Interviewer: An aspartate at the end of a helix, met by three binder side chains, marks this site on the AbiEi antitoxin C-terminal domain-containing protein from Flaviflexus. The binder is a nanobody.

Target: MTSLMPTYRVGDPFYGDPRSPDLCMVGTDLVVPADMCSTPALRASAVASGLSGDAVQVDETAVFVYTGVWAINPRVLRMIPTAPLPGKSTRWTSDRRLLKEHHIEKIGHGYVTTRERTAADLLHLPYERGVTALIPLVRDGLDLDLVQEILGDRFRGVSSRRASQMMEQIAHALASCPESP

Starting nanobody: EVQLVESGGGLVQPGGSLRLSCAASGFTISSYPLSWVRQAPGKGLEWIGRINSRGKIYYNPSLKSLVTISRDNSKNTLYLQMNSLRAEDTATYYCARGVGFGPSARENLRLAFYWGQGTTVTVSS

Folding the sequences together gives this model.
Amino acid sequence: MTSLMPTYRVGDPFYGDPRSPDLCMVGTDLVVPADMCSTPALRASAVASGLSGDAVQVDETAVFVYTGVWAINPRVLRMIPTAPLPGKSTRWTSDRRLLKEHHIEKIGHGYVTTRERTAADLLHLPYERGVTALIPLVRDGLDLDLVQEILGDRFRGVSSRRASQMMEQIAHALASCPESP
Amino acid sequence: EVQLVESGGGLVQPGGSLRLSCAASGFTISSYPLSWVRQAPGKGLEWIGRINSRGKIYYNPSLKSLVTISRDNSKNTLYLQMNSLRAEDTATYYCARGVGFGPSARENLRLAFYWGQGTTVTVSS
């Protein structure tokens, strides 16, 4: 499972480019061999191992767990702590988001919002950020019927129209890149 | 590696029935929406139906009376049962992951990025 390559920090003279396909960046300053990030379980576990407390992985971090794609700056992990974390951190941000038990799943050693709850949350971020993060999740395969249900239950009115507009933009962007069968 | 493999196609007489299978590997089929799609010779893609991650099934209204979609989670396999087949049902049949918006028969097939190789059904006397 684990490559024999050592774990590096950014700036270490003995590692290559942190964006090399042989390496996987986790958070702000940790680099691991890419084979330690090859599955959702490995990615969720890698993120969880970089924390001193329990947290639910959300937003762009959840997108990374499910898809392997960083949709925004990988130096800032998105979390909802289950207990107060000590001090401020440049490695993560959080908010006081209510998460129902069925919106959370255990993946490897991490807790992550489901694909559909992640998508519903992304639809409420600033427009460009939300669209950018959603694209890899949609390409992975997203149950849009369930996303719609979550939006209807938790988010009302103007939010539903905005979500429809964002999904239309994503569909147009992806339609410009034809795929076989 | 995500793979979808269709099987069960072949030659069938008009009025006959056929069940197609789509064996999935590299993912759990109950975690994703899955669709059946067909392409008749020289024609475009036609969406047949979808089963979503909660097991709800949506059909193309023009095909609803002719087909039944089901899945067997223990075998990680999706099925398409077709009845009362006609010559116009001659096509290559594909399964795909990640297709469709809402309950209507929407043709956002470009949002399906994982496809099987297809299985060919020929309806001829």

How are changes judged?

Designer: Every structure and every effect on binding here is a computer prediction, not a measurement. Each step changes the reference, initially the starting nanobody, and is carried forward only if it scores above it. Numbering runs sequentially along each chain.

Interviewer: Start with Gly102→Ser and Arg110→Ala in the binder's CDR3 loop. The originals only graze target Asp145 and Ala175, respectively.

Designer: The pair scores below the reference. Ala110 settles against Ala175 and Ser102 still grazes Asp145, but binder Phe101 loses target Met167, perhaps because the loop shifts.

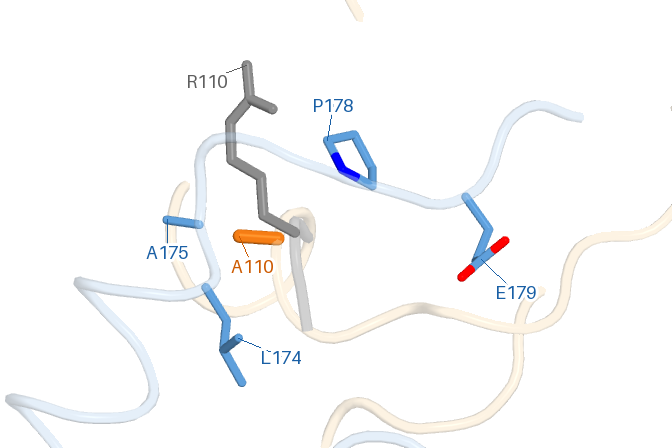
Arg110→Ala near target Leu174 and Ala175, with the old side chain gray, the new one orange and target residues blue. Dashes in these pictures mark polar contacts in a single prediction; a bond that most other predictions lack is treated as absent in the text.

Interviewer: What about Arg110→Ala with Tyr32→His? In CDR1, Tyr32 hydrogen-bonds to target Arg115 and Asp140, and lies against both and Gly141.

Designer: That is predicted to be harmful. His32 keeps Asp140 and Gly141 but loses Arg115, probably for lack of reach. Binder Gly100 gains backbone hydrogen bonds, while binder Asn52 and Phe101 lose target Asp145 and Met167.

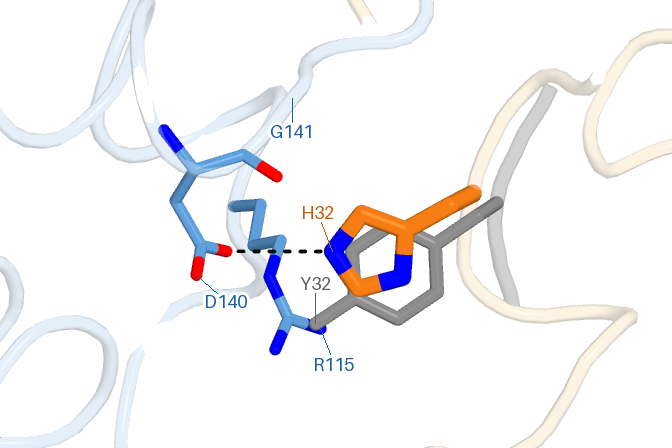
Tyr32→His beside target Arg115, Asp140 and Gly141.

Interviewer: And Tyr58→His with Phe113→Trp? Tyr58 in CDR2 rests on target Asp145, and Phe113 in CDR3 on target Arg139 and Leu174.

Designer: This scores far below the reference, and the binder cannot be placed reliably. Tryptophan may be too bulky, though either change could be responsible.

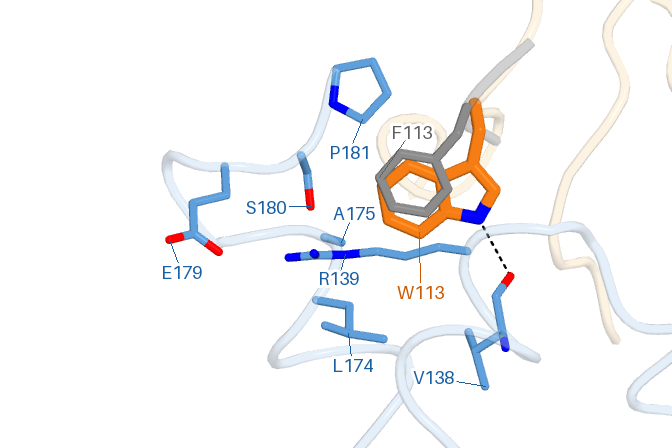
Phe113→Trp near target Val138, Arg139 and Leu174.

Interviewer: Take Arg97→Tyr and Pro103→Tyr in CDR3. Arg97 forms a salt bridge with target Asp140 and hydrogen-bonds to its backbone; Pro103 has no steady partner.

Designer: Together they are predicted to be very harmful. The new contacts are uncertain, but tyrosine has no positive charge to offer Asp140, which is a likely cost.

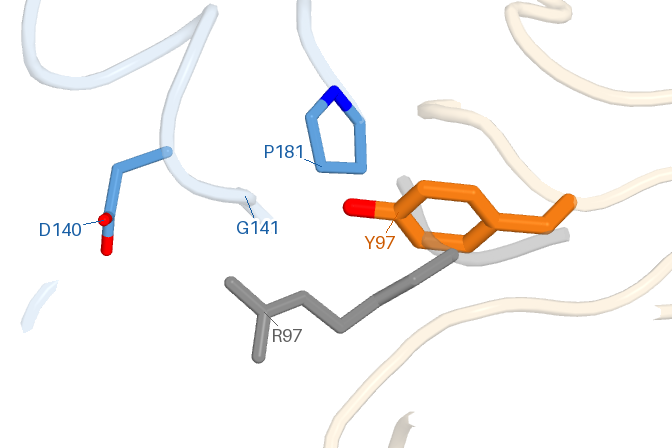
Arg97→Tyr beside target Asp140 and Gly141.

Interviewer: How about Arg97→Lys with Tyr114→Ala? Tyr114, in CDR3, also leans on target Asp140.

Designer: The variant scores below the reference, with no dependable placement. Lysine keeps the charge, so arginine's forked hydrogen-bonding tip, the tyrosine ring, or both may matter.

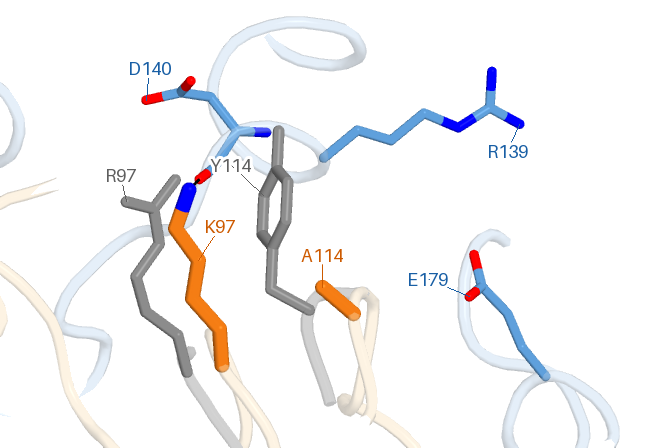
Arg97→Lys and Tyr114→Ala near target Arg139 and Asp140.

Interviewer: Asn52 in CDR2 touches target Asp143 and hydrogen-bonds to Asp145. What comes of Asn52→Tyr with Arg110→Tyr?

Designer: It scores far below the reference. The geometry is unresolved, but a large ring may not fit where the small amide sits between two aspartates.

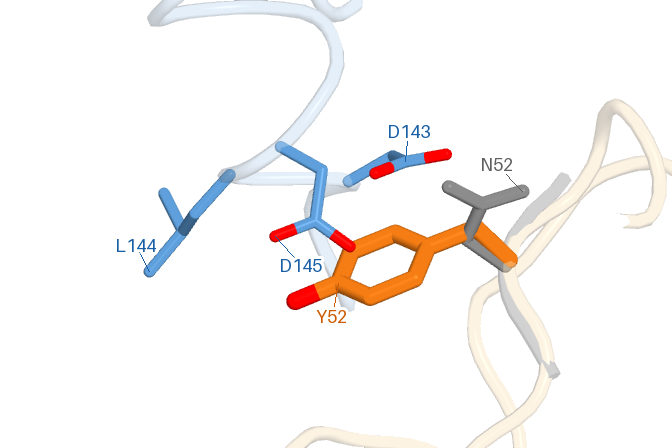
Asn52→Tyr, laid onto the earlier design's pose, near target Asp143 and Asp145.

Interviewer: And Leu111→Ile with Tyr114→Phe? These CDR3 residues meet target Ala171 and Asp140, respectively.

Designer: They are predicted to be harmful. Ile111 keeps Ala171, but Phe114 leaves Asp140 and only brushes target Arg139, and binder Phe101 loses target Met167. The missing hydroxyl or isoleucine's different branching may unsettle the loop.

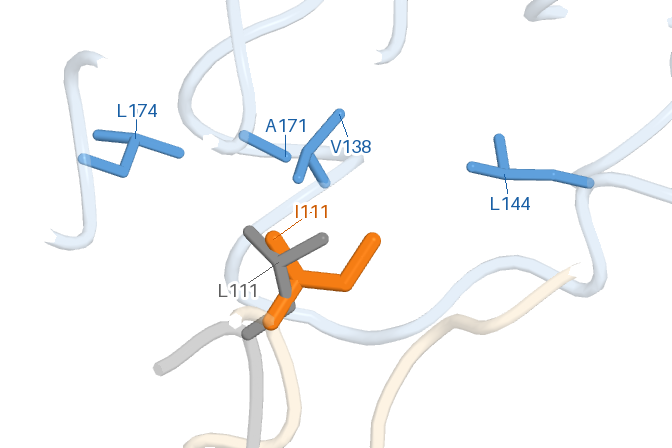
Leu111→Ile among target Val138, Leu144, Ala171 and Leu174.

Interviewer: Consider Gly100→Leu with Phe113→Asn. Gly100, in CDR3, lightly touches target Leu144.

Designer: That step scores far below the reference and gives no trustworthy arrangement. Leucine may block a close backbone approach, while asparagine probably replaces the ring's nonpolar surface poorly.

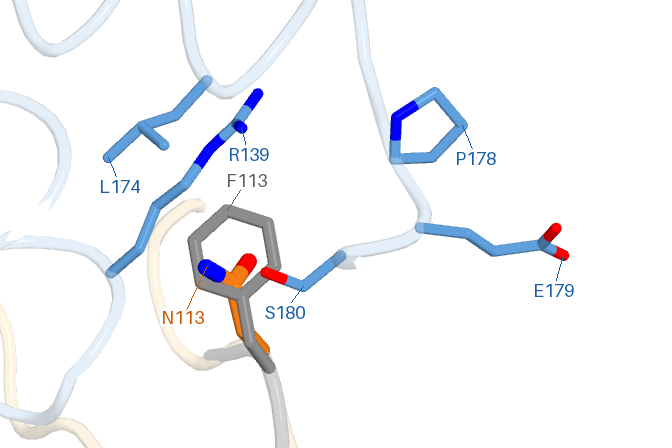
Phe113→Asn near target Arg139 and Leu174.

Interviewer: What of Tyr32→Lys and Phe113→Asp, replacing the rings beside target Arg115 and Arg139?

Designer: The predicted effect is very harmful. No contacts can be trusted, but lysine could repel Arg115, and aspartate would put a charge beside the target's oily Leu174.

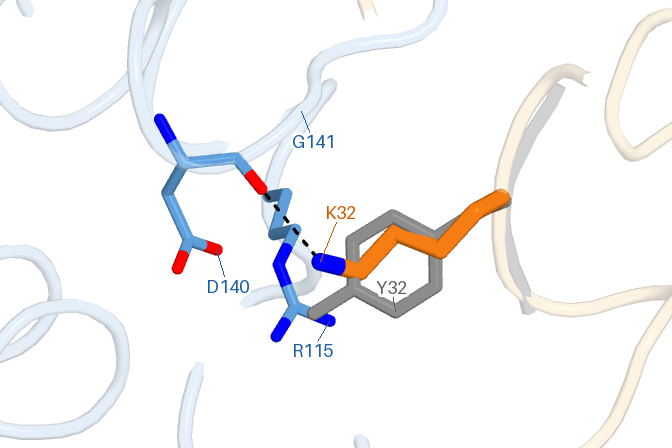
Tyr32→Lys beside target Arg115, Asp140 and Gly141.

Interviewer: Suppose Gly102→Ser comes with Leu111→Asn, at the contact with target Ala171.

Designer: The design then scores far below the reference, its position unclear. A polar amide probably suits that hydrophobic patch less well than leucine.

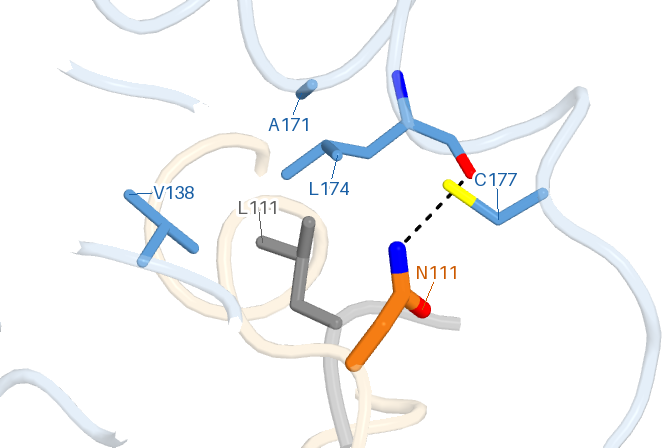
Leu111→Asn near target Val138, Ala171 and Leu174.

Interviewer: And Pro33→Lys with Arg54→Lys? Pro33 in CDR1 sits against target Leu142 and Asp143; Arg54 in CDR2 forms a salt bridge with target Glu149.

Designer: This pair is predicted to be very harmful, leaving no settled pose. Even near acidic residues, flexible lysines may not replace proline's compact ring or arginine's reach.

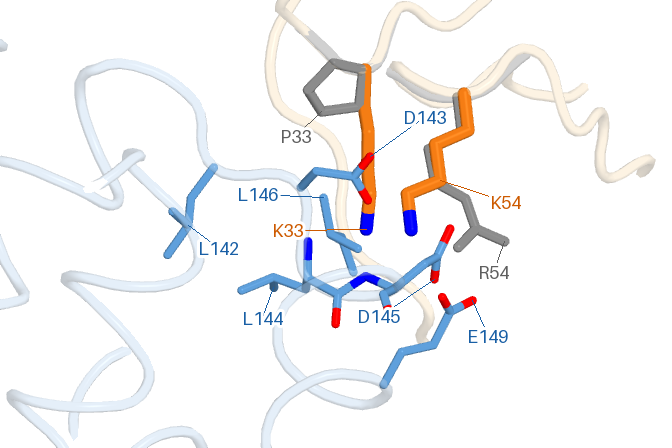
Pro33→Lys and Arg54→Lys, laid onto the earlier design's pose, near target Leu142, Asp143 and Glu149.

Interviewer: How do Ser31→Gly, Phe101→Val and Gly102→Glu fare? Ser31 in CDR1 skims target Arg115, Phe101 presses on target Leu144 and Met167, and Gly102 grazes target Asp145.

Designer: They score below the reference, without a reliable placement. Glutamate may repel Asp145, and valine offers less surface for packing.

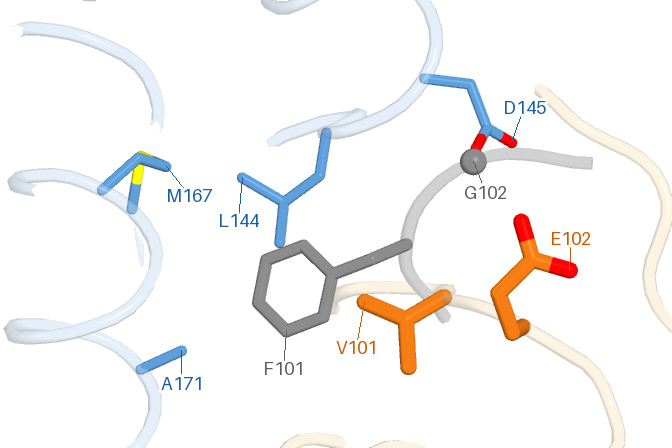
Phe101→Val and Gly102→Glu near target Leu144, Asp145 and Met167.

Interviewer: What about Ser31→Asp and Leu111→Pro, by target Arg115 and Ala171?

Designer: That variant scores far below the reference. Its contacts are unknown, but proline could distort CDR3 as well as remove leucine's packing.

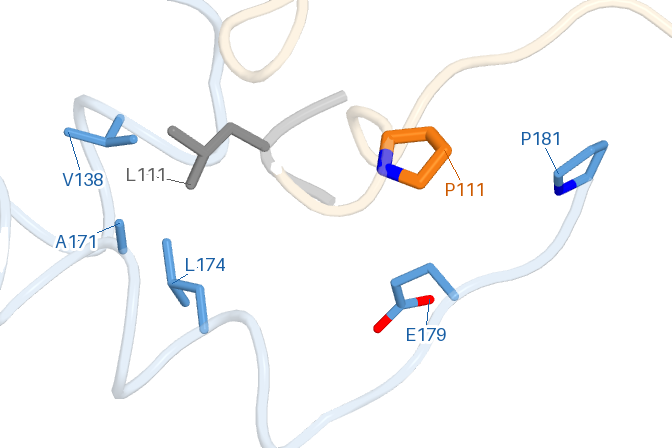
Leu111→Pro, laid onto the earlier design's pose, near target Val138, Ala171 and Leu174.

Interviewer: Return to the rings against target Arg115 and Arg139, with Tyr32→Ser and Phe113→Glu.

Designer: These are predicted to be very harmful, and the binder finds no clear seat. Serine is probably too short to span tyrosine's partners, and glutamate may suit target Leu174 poorly despite the nearby arginine.

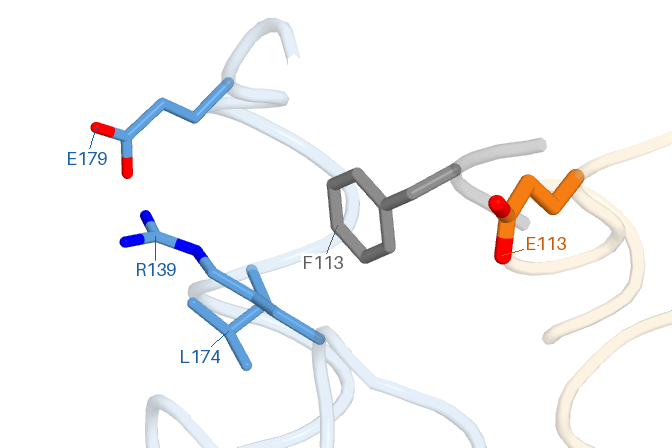
Phe113→Glu near target Arg139, Leu174 and Glu179.

Interviewer: And Ser53→Tyr with Tyr58→His in CDR2? Ser53 hydrogen-bonds to target Asp143 through both backbone and side chain, while Tyr58 rests on target Asp145.

Designer: The result scores far below the reference, with uncertain geometry. Tyrosine may crowd Asp143, but both steps containing His58 fare badly, so the cause stays open.

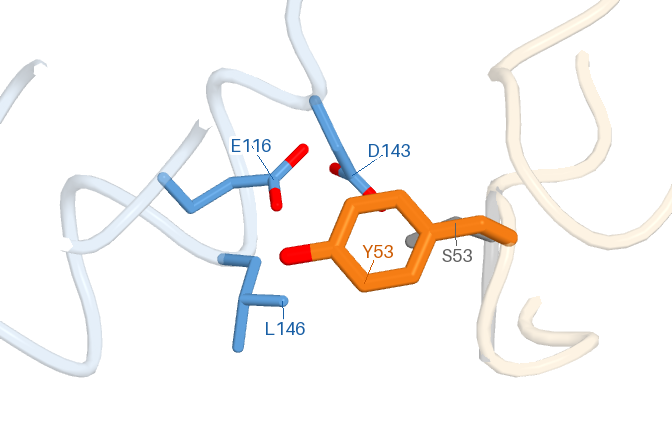
Ser53→Tyr, laid onto the earlier design's pose, near target Glu116, Asp143 and Leu146.

Interviewer: Take Phe101→Ile, Pro103→Gly and Ala112→Leu in CDR3. Of the originals, only Phe101 has steady partners, target Leu144 and Met167.

Designer: This scores above the starting nanobody and becomes the reference. Ile101 merely brushes Leu144 and Leu112 has no steady partner, but the Gly103 backbone hydrogen-bonds to target Asp145. Binder Gly100 bonds backbone to backbone with target Leu142 and Leu144, and binder Val99 meets target Val138. Binder Tyr58 and Phe113 lose target Asp145 and Leu174, respectively.

Replacing rigid proline may let the loop lie closer, though no change is isolated. The Gly100 bonds also appear in the Tyr32→His step, so they do not guarantee a gain.

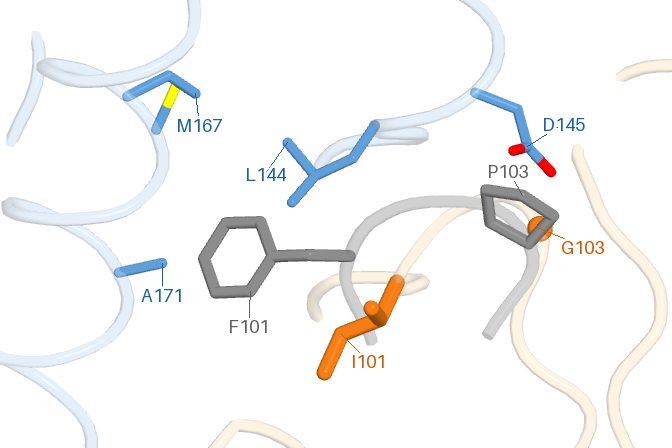
Phe101→Ile and Pro103→Gly near target Leu144, Asp145 and Met167.

Interviewer: From there, what do Glu107→Leu and Asn108→Ile do? In CDR3, Glu107 has no lasting contact and Asn108 skims target Ala175.

Designer: They are predicted to be helpful, and both carry forward. Leu107 lies against target His172, while Ile108 has no steady partner. Binder Ile101 now rests on target Leu144. Binder Asn52 moves its hydrogen bond from target Asp145 to Asp143, which loses a bond from binder Ser53. Leucine plausibly extends the nonpolar contact along the target's helix.

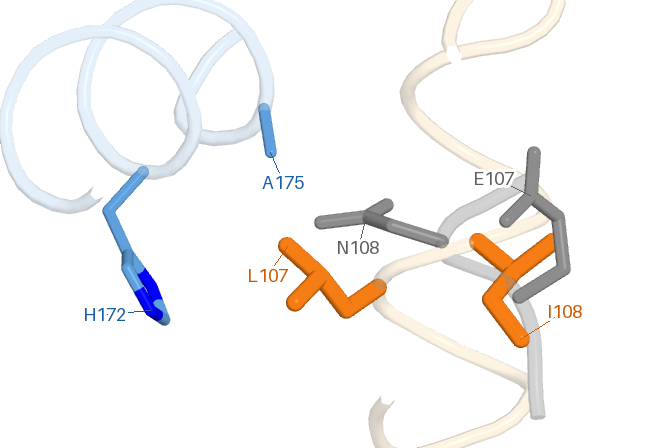
Glu107→Leu and Asn108→Ile near target His172 and Ala175, with the old binder laid onto the new pose.

Interviewer: And Val99→Ala with Gly102→Ser? In this reference, Val99 sits against target Leu144 and Gly102 grazes target Asp145.

Designer: The pair scores above the reference and is kept. Ala99 retains Leu144, Ser102 hydrogen-bonds to Asp145 through backbone and side chain, and binder Gly100 adds a bond to that aspartate's backbone. Ser102 also appears in two harmful steps, so any benefit may depend on the remodelled loop or the smaller Ala99.

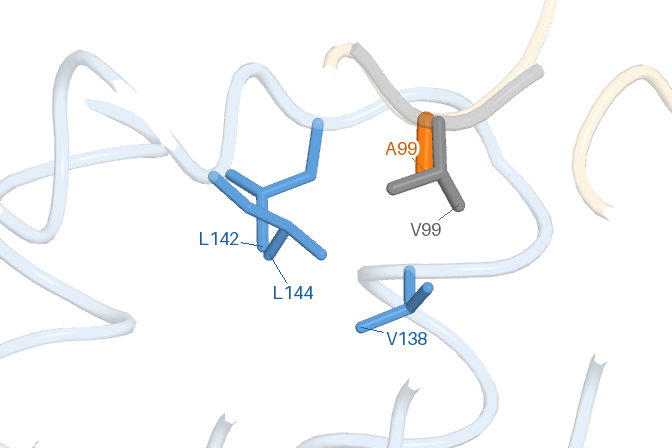
Val99→Ala near target Val138, Leu142 and Leu144.

Interviewer: Which design is best overall?

Designer: The one combining Val99→Ala, Phe101→Ile, Gly102→Ser, Pro103→Gly, Glu107→Leu, Asn108→Ile and Ala112→Leu, all in CDR3. It scores far above the start, with a confidently predicted interface.

Final nanobody: EVQLVESGGGLVQPGGSLRLSCAASGFTISSYPLSWVRQAPGKGLEWIGRINSRGKIYYNPSLKSLVTISRDNSKNTLYLQMNSLRAEDTATYYCARGAGISGSARLILRLLFYWGQGTTVTVSS

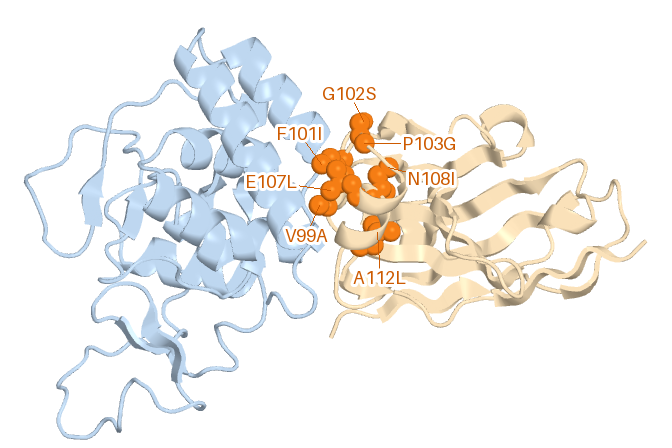
The whole final complex, with the target pale blue, the binder pale orange and side chains that differ from the start as orange spheres.

Interviewer: So what does this target want from a binder?

Designer: The predictions favor arginines facing its acids: binder Arg97, Arg50 and Arg54 pair with target Asp140, Asp145 and Glu149, respectively. They also favor the binder's Tyr32 spanning target Arg115 and Asp140, and its compact Pro33, Asn52 and Ser53 near target Asp143.

Along target residues 142 to 145, they favor a CDR3 that offers its backbone for hydrogen bonds, with small residues at 99, 100, 102 and 103 around a hydrophobic Ile101. Nonpolar side chains cover the helices: binder Leu107 on target His172, binder Leu111 on target Ala171, Leu174 and Ala175, and binder Phe113 on target Val138 and Arg139.

In the binder, they disfavor bulk at 52, 53 and 100, asparagine or proline at 111, polar or oversized residues at 113, and replacing Tyr32 or Arg97. Because every step combines changes, each of these single-position preferences remains an inference.